# Tuning a minibinder against YafQ

How can a small protein cover a greasy helix face, satisfy the backbone hydrogen bonds of a strand edge and accommodate the charges around both? That is the problem posed by this site on YafQ, a bacterial mRNA interferase.

Target sequence: MRITDTQATKLFLYITMLLKNEALPKIARDHSLQGEWIDFREFHIGGDTLVIYKTNDQNVYLARVGSHAQLFK

Starting binder, 78 residues: LVVRFERRHPPEFDRQARRLLAAGDDGARVVARFFRENPGHITVEPEPLEGVTEAEAREDIATFAYMLLGYTDEELAQ

Folding the sequences together gives this model.
């Protein structure tokens, strides 16, 4: 998958915020998911690329990365 | 398969985030160098993901490594 430097920068910054238990910026459009992805969330890193993730008190987990169409068939 | 980051290491990530902001558009490469030199910060966990094949999960892991470690397509080609 082709990724821009801007997308990689957003990914790192958002992971850092999640590790510090801080809210992601509004542009990330961070929100919870439903259905097969219950207990997961997504944030957006530019273009039509998003990351599916989950957290608990001890960890941040990254599960998937891709376009909405690729991840939600 | 998932990529795991532990919350108990936030001072190190905060330090790298500050370097990223200071470097501007080139900051992702600075941060990727840190992860390449300190490989214990990225863990792959065997978590079953419903509806995701092993090949898709491994491709996602490679994409996360590419983003976080700064590998180019040429460097990842094999």
């Amino acid at each position: 998958m082709r990724i821009t430097d801007t997308q990689a920068t957003k990914l790192f910054l958002y992971i850092t915020m999640l590790l510090k238990n801080e809210a992601l910026p509004k542009i990330a459009r961070d929100h919870s998911l439903q259905g097969e992805w219950i207990d997961f969330r997504e944030f957006h890193i530019g273009g039509d690329t998003l990351v599916i993730y989950k957290t608990n008190d001890q960890n941040v987990y990254l599960a998937r990365v891709g376009s909405h169409a690729q991840l939600f068939k | 398969l998932v990529v795991r980051f532990e919350r108990r290491h936030p001072p190190e990530f905060d330090r790298q985030a500050r370097r990223l902001l200071a470097a501007g558009d080139d900051g992702a490469r600075v941060v990727a160098r840190f992860f390449r030199e300190n490989p214990g910060h990225i863990t792959v966990e065997p978590e079953p993901l419903e509806g995701v094949t092993e090949a898709e999960a491994r491709e996602d892991i490679a994409t996360f490594a590419y983003m976080l470690l700064g590998y180019t397509d040429e460097e990842l080609a094999q």

All structures and binding outcomes here are computed predictions, not measurements. Each trial mutates the best design so far, called the parent.

## Trial 1: E6T and V52E

Problem: What do E6T in the binder's first strand and V52E in a loop do?

Solution: Predicted binding is reduced, and the parent stays. Binder E6 only grazes the target, whereas V52 rests against target W37 and R64. Putting a charge on that nonpolar contact may be the cost, but the variant has no reliable pose to check.

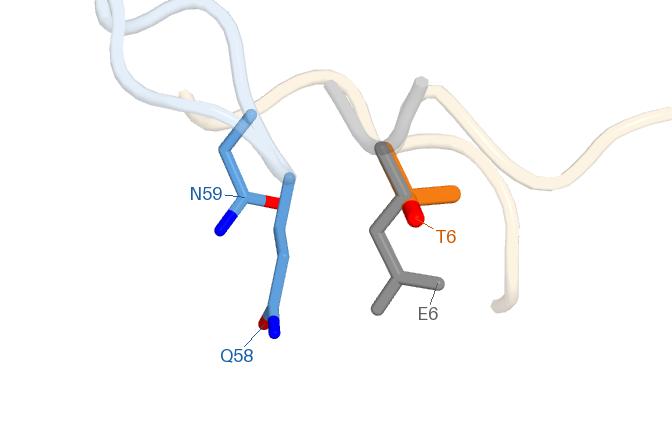
E6T near target Q58 and N59, with the old side chain gray, the new one orange and target residues blue. The close-ups each come from a single predicted structure, whose polar contacts are dashed; the description keeps to bonds found in a majority of the models.

## Trial 2: F5M and V31I

Problem: How does F5M in the first strand fare with V31I in helix 2?

Solution: Predicted binding is about unchanged, so neither is kept. Flexible methionine preserves phenylalanine's contacts with target I15 and L62, trading L19 for V60. Binder position 31 still touches target F12.

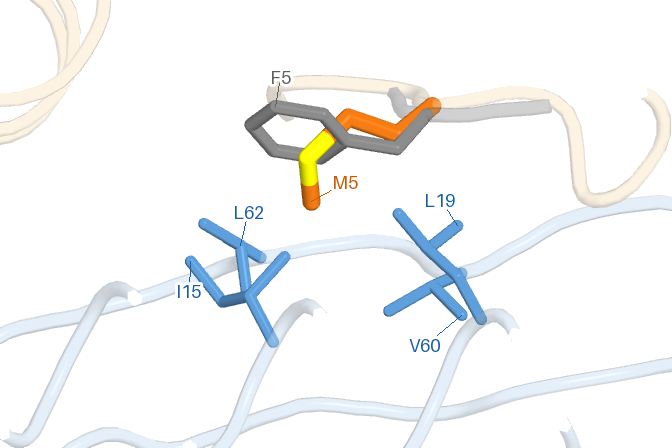
F5M among target I15, L19, V60 and L62.

## Trial 3: V31I

Problem: What does V31I do alone?

Solution: The predicted effect is neutral, and the parent stands. Valine and isoleucine both meet target F12, so the extra carbon seems to add little.

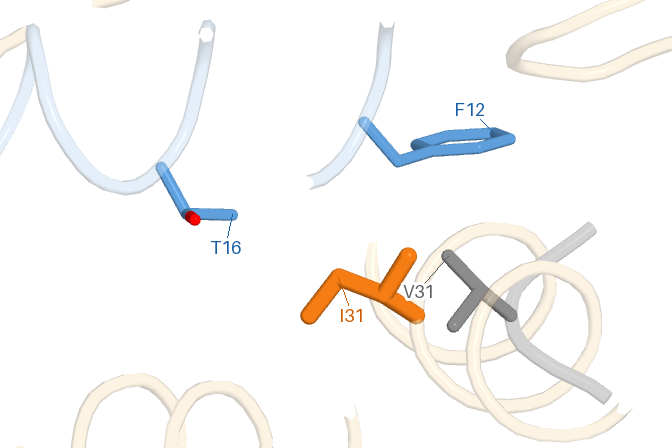
V31I beside target F12 and T16.

## Trial 4: F5L and V31I

Problem: What if V31I is paired with F5L?

Solution: Predicted binding is improved, and both mutations carry forward. Since V31I alone is neutral, leucine probably makes the difference. It keeps the backbone hydrogen bond to target V60 and packing against L62, but loses I15 and L19 in this model, so its contacts don't explain the gain.

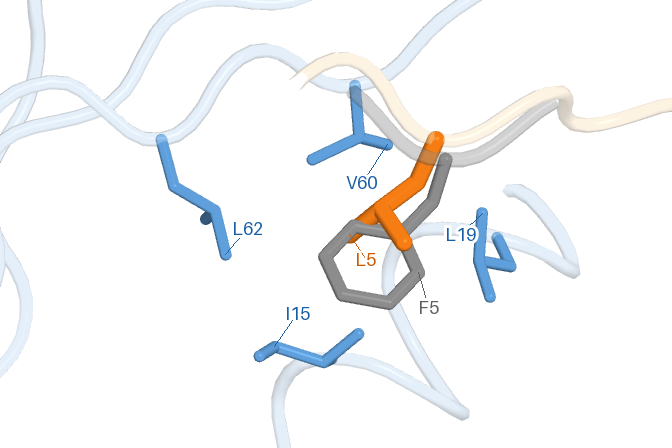
F5L among target I15, L19, V60 and L62.

## Trial 5: F13D and F64M

Problem: What follows from F13D in helix 1 and F64M in helix 3?

Solution: Predicted binding is greatly reduced, and the pair is dropped. In the parent, F13 covers target L19, while F64 sits among target V51, L62, R64 and V65. The variant cannot be placed reliably. Aspartate suits a greasy surface poorly, though losing either ring could matter.

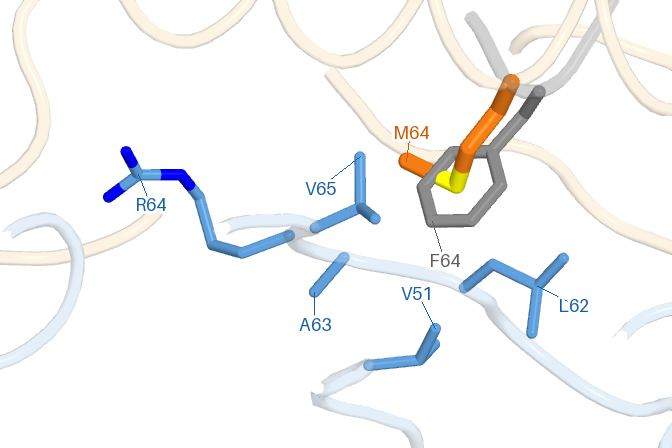
F64M with target V51, L62, A63, R64 and V65.

## Trial 6: R7D and D60E

Problem: How about R7D in helix 1 with D60E in helix 3?

Solution: The predicted effect is strongly negative, so the parent remains. Binder R7 hydrogen-bonds to the target backbone at L18 and N56, and D60 forms a salt bridge with target R64. A short acid cannot replace arginine's hydrogen-bond donors, a plausible cause, but no dependable pose emerges and D60E may contribute.

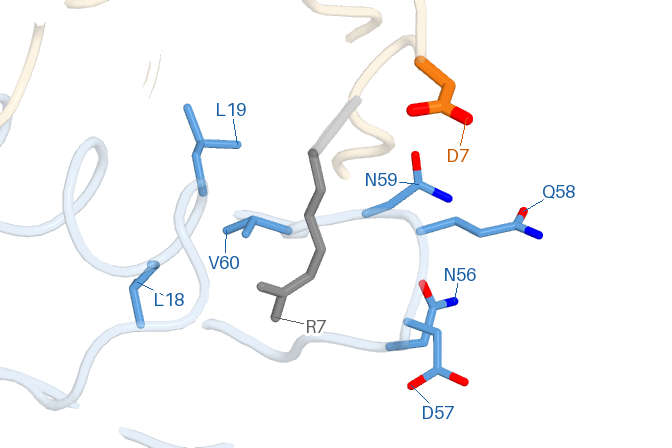
R7D, laid onto the parent's pose, with target L18, L19 and N56 through V60.

## Trial 7: E50P and Y66R

Problem: What happens with E50P in the loop and Y66R in helix 3?

Solution: The pair is predicted to boost binding and joins the parent. Binder E50 lies near target E36, a like charge; proline removes that likely repulsion and nestles against E36 and W37. Binder R66 hydrogen-bonds to the backbone of target M1, where tyrosine has no steady partner. Either could be responsible.

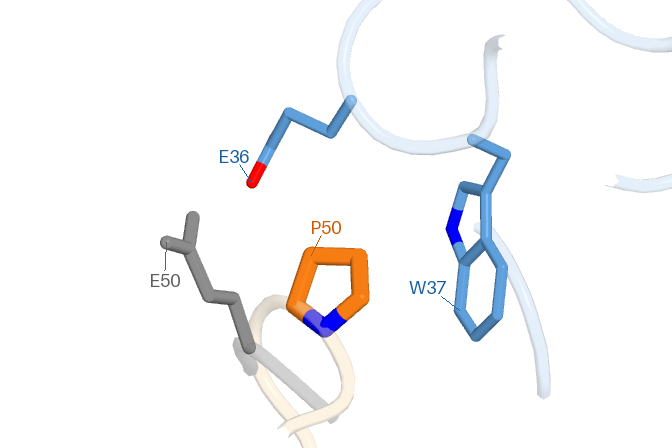
E50P beside target E36 and W37.

## Trial 8: F13L

Problem: Does F13L in helix 1 shift the prediction?

Solution: Predicted binding is essentially unchanged, and F13 stays. Phenylalanine leans on target L19, while leucine only brushes F12, T16 and L19. The ring appears dispensable here when its replacement is nonpolar.

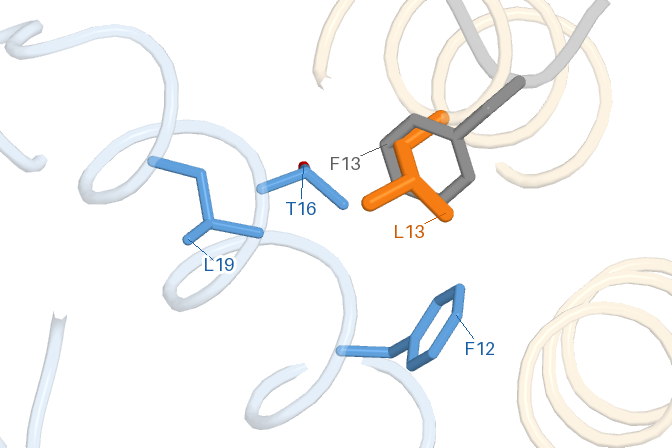
F13L with target F12, T16 and L19, the old binder laid onto the new pose.

## Trial 9: F64G and R66V

Problem: What do F64G and R66V, both in helix 3, bring?

Solution: They are expected to hurt binding and are discarded. Glycine gives up the ring's packing against target V51, L62, R64 and V65, and valine loses the hydrogen bond to target M1. Both losses may count.

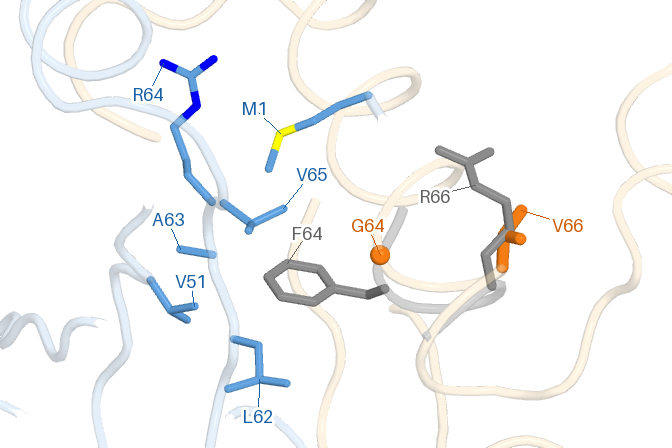
F64G and R66V with target M1, V51 and L62 through V65.

## Trial 10: P50W

Problem: How does the loop respond to P50W?

Solution: The mutation is predicted to diminish binding, so proline stays. Tryptophan retains contact with target E36 but not W37. Proline's compact ring may fit better, or its rigidity may shape the loop.

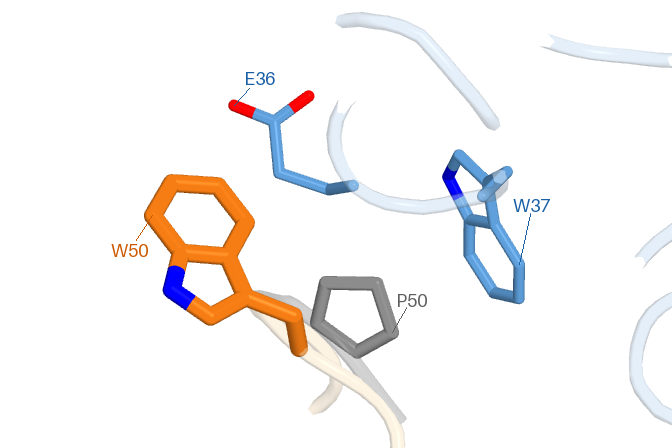
P50W beside target E36 and W37.

## Trial 11: V3F and R7K

Problem: What comes of V3F in the first strand and R7K in helix 1?

Solution: Predicted binding holds level, and neither is adopted. Binder F3 keeps the backbone hydrogen bond to target L62 and adds packing there. Lysine, still a positive donor, keeps the bond to target N56 and exchanges L18 for N21.

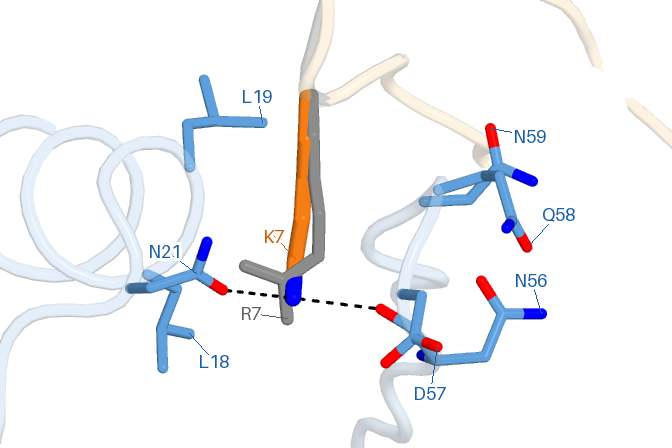
R7K with target L18, L19, N21 and N56 through N59.

## Trial 12: L5I and A17I

Problem: What about L5I in the strand with A17I in helix 1?

Solution: The predicted effect is neutral, leaving the parent in place. Binder I5 adds target L19 to its neighbors, and I17 settles against target T16, which alanine hardly reaches. Extra contact need not improve a prediction.

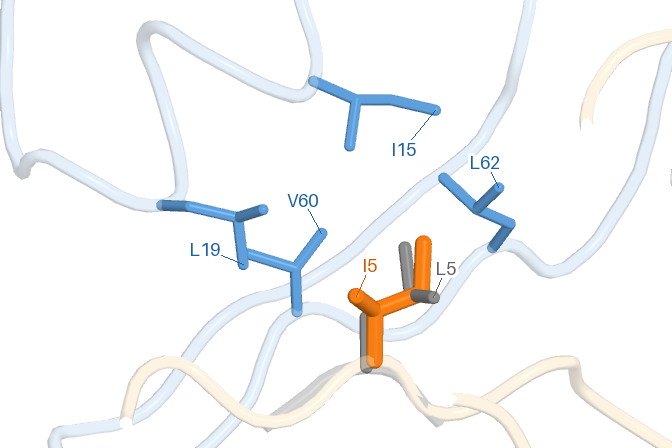
L5I among target I15, L19, V60 and L62.

## Trial 13: R4S and L20V

Problem: How do R4S in the strand and L20V in helix 1 fare?

Solution: Predicted binding is greatly improved, and both enter the parent. Serine keeps arginine's hydrogen bond to target N59 and its contact with Y61. Valine touches target F12 and L13 instead of L13 and T16, while binder F13 gains target F12 and T16. Smaller side chains may let the binder seat better, though neither mutation is tested alone.

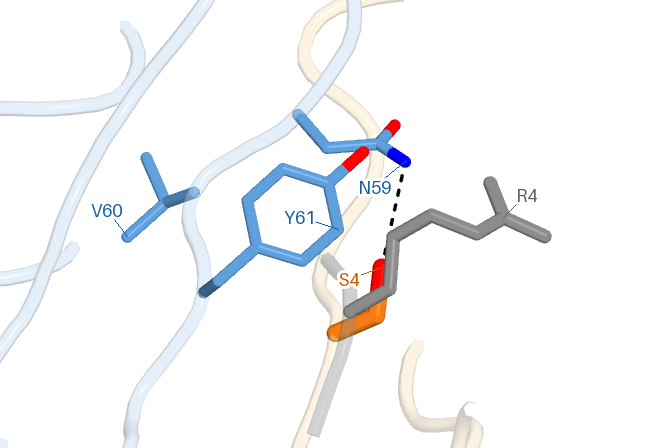
R4S beside target N59, V60 and Y61.

## Trial 14: P10A

Problem: What does P10A do in helix 1?

Solution: It is expected to help binding and is kept. Proline only skims target K20, whereas alanine lies against L19. Binder L5 also gains target L19, and binder F13 gains target I15, suggesting a snugger fit between nonpolar surfaces.

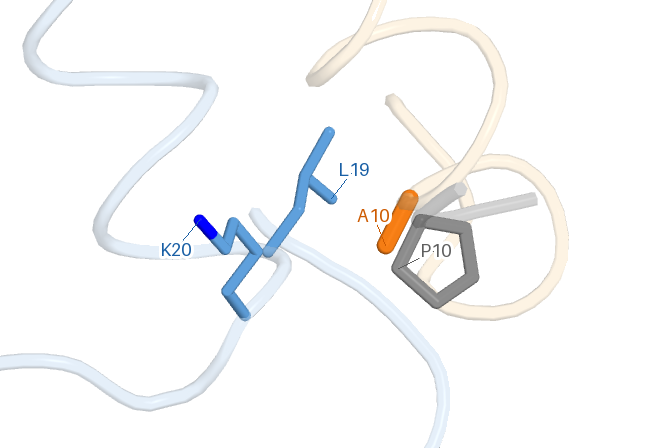
P10A beside target L19 and K20.

## Trial 15: R7K and D60A

Problem: What if R7K in helix 1 comes with D60A in helix 3?

Solution: Predicted binding is about unchanged, and the parent stays. Lysine again bonds to target N21 and N56. Alanine forfeits the salt bridge to target R64, which therefore seems inessential.

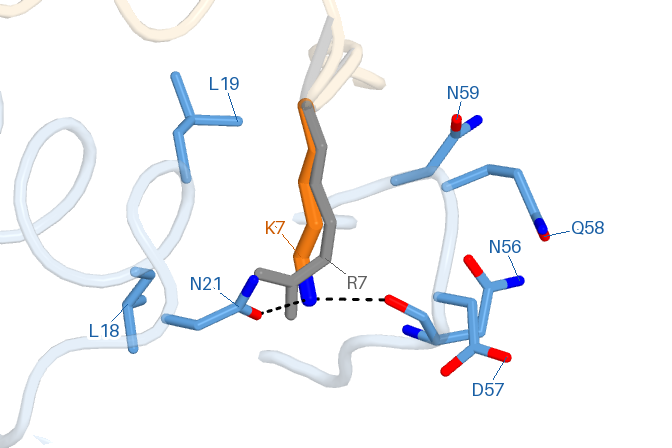
R7K with target L18, L19, N21 and N56 through N59.

## Trial 16: L5I and E56D

Problem: How does L5I in the strand combine with E56D in helix 3?

Solution: The predicted effect is neutral, and neither is retained. Isoleucine keeps target I15 and L19 but loses L62. The shorter acid drops a salt bridge to target K73, perhaps offset by a new hydrogen bond from binder Y71 to target D5.

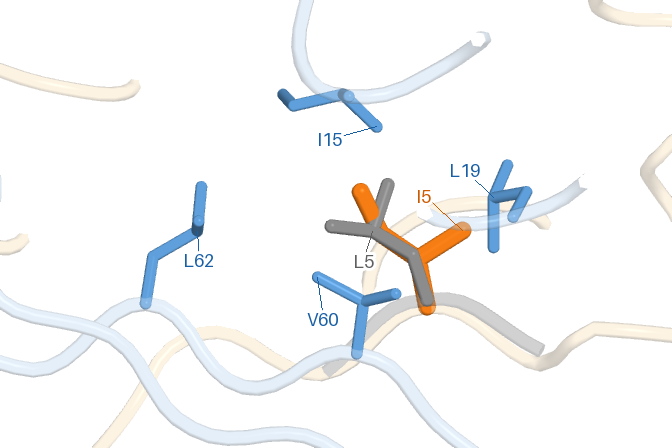
L5I among target I15, L19, V60 and L62.

## Trial 17: L5I and F64L

Problem: What results when L5I accompanies F64L in helix 3?

Solution: Predicted binding stays much the same, so the parent is kept. Isoleucine again loses target L62. Binder L64 gives up target V51 and R64 but holds L11, L62 and V65, apparently enough nonpolar cover.

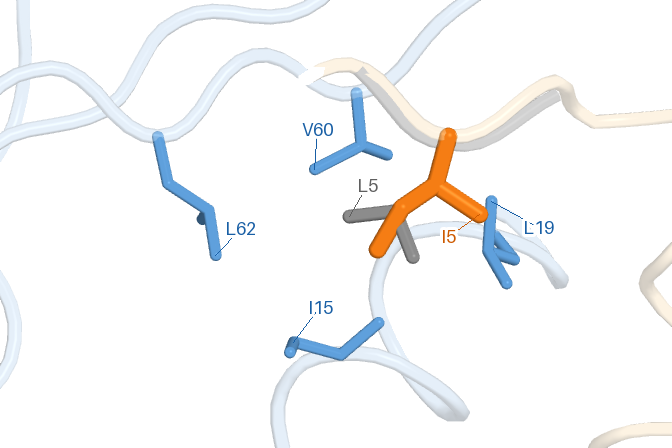
L5I with target I15, L19, V60 and L62.

## What this target wants

The best design carries R4S, F5L, P10A, L20V, V31I, E50P and Y66R, and its predicted binding is greatly improved over the start.

Its sequence: LVVSLERRHAPEFDRQARRVLAAGDDGARVIARFFRENPGHITVEPEPLPGVTEAEAREDIATFARMLLGYTDEELAQ

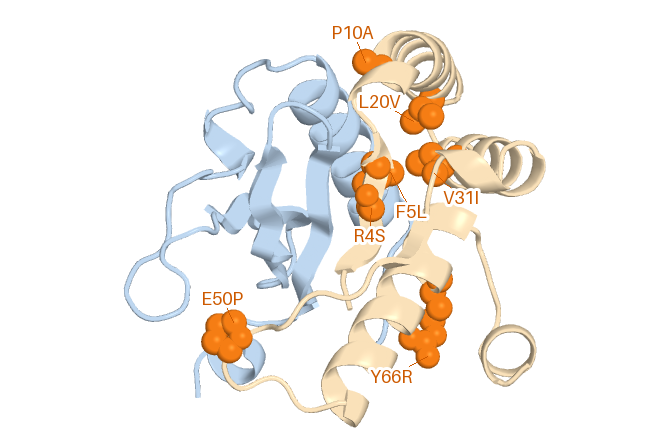
The whole complex, with the target pale blue, the binder pale orange and side chains that differ from the start as orange spheres.

The predictions favor a binder strand whose positions 3 and 5 make backbone hydrogen bonds to target L62 and V60, with leucine or isoleucine at 5. Binder position 7 suits a long, positive donor, arginine or lysine, reaching the target backbone at N56.

Along the target helix from F12 to L19, they favor nonpolar binder residues: alanine at 10 and phenylalanine or leucine at 13. Serine at 4 and valine at 20 are favored as a pair, as are proline at 50 and arginine at 66. Binder position 64 suits phenylalanine or leucine against target L62 and V65.

The predictions argue against tryptophan at binder position 50. Less certainly, because these come in paired mutations, they also argue against acids at 7, 13, 50 and 52, and against stripping the side chain from 64.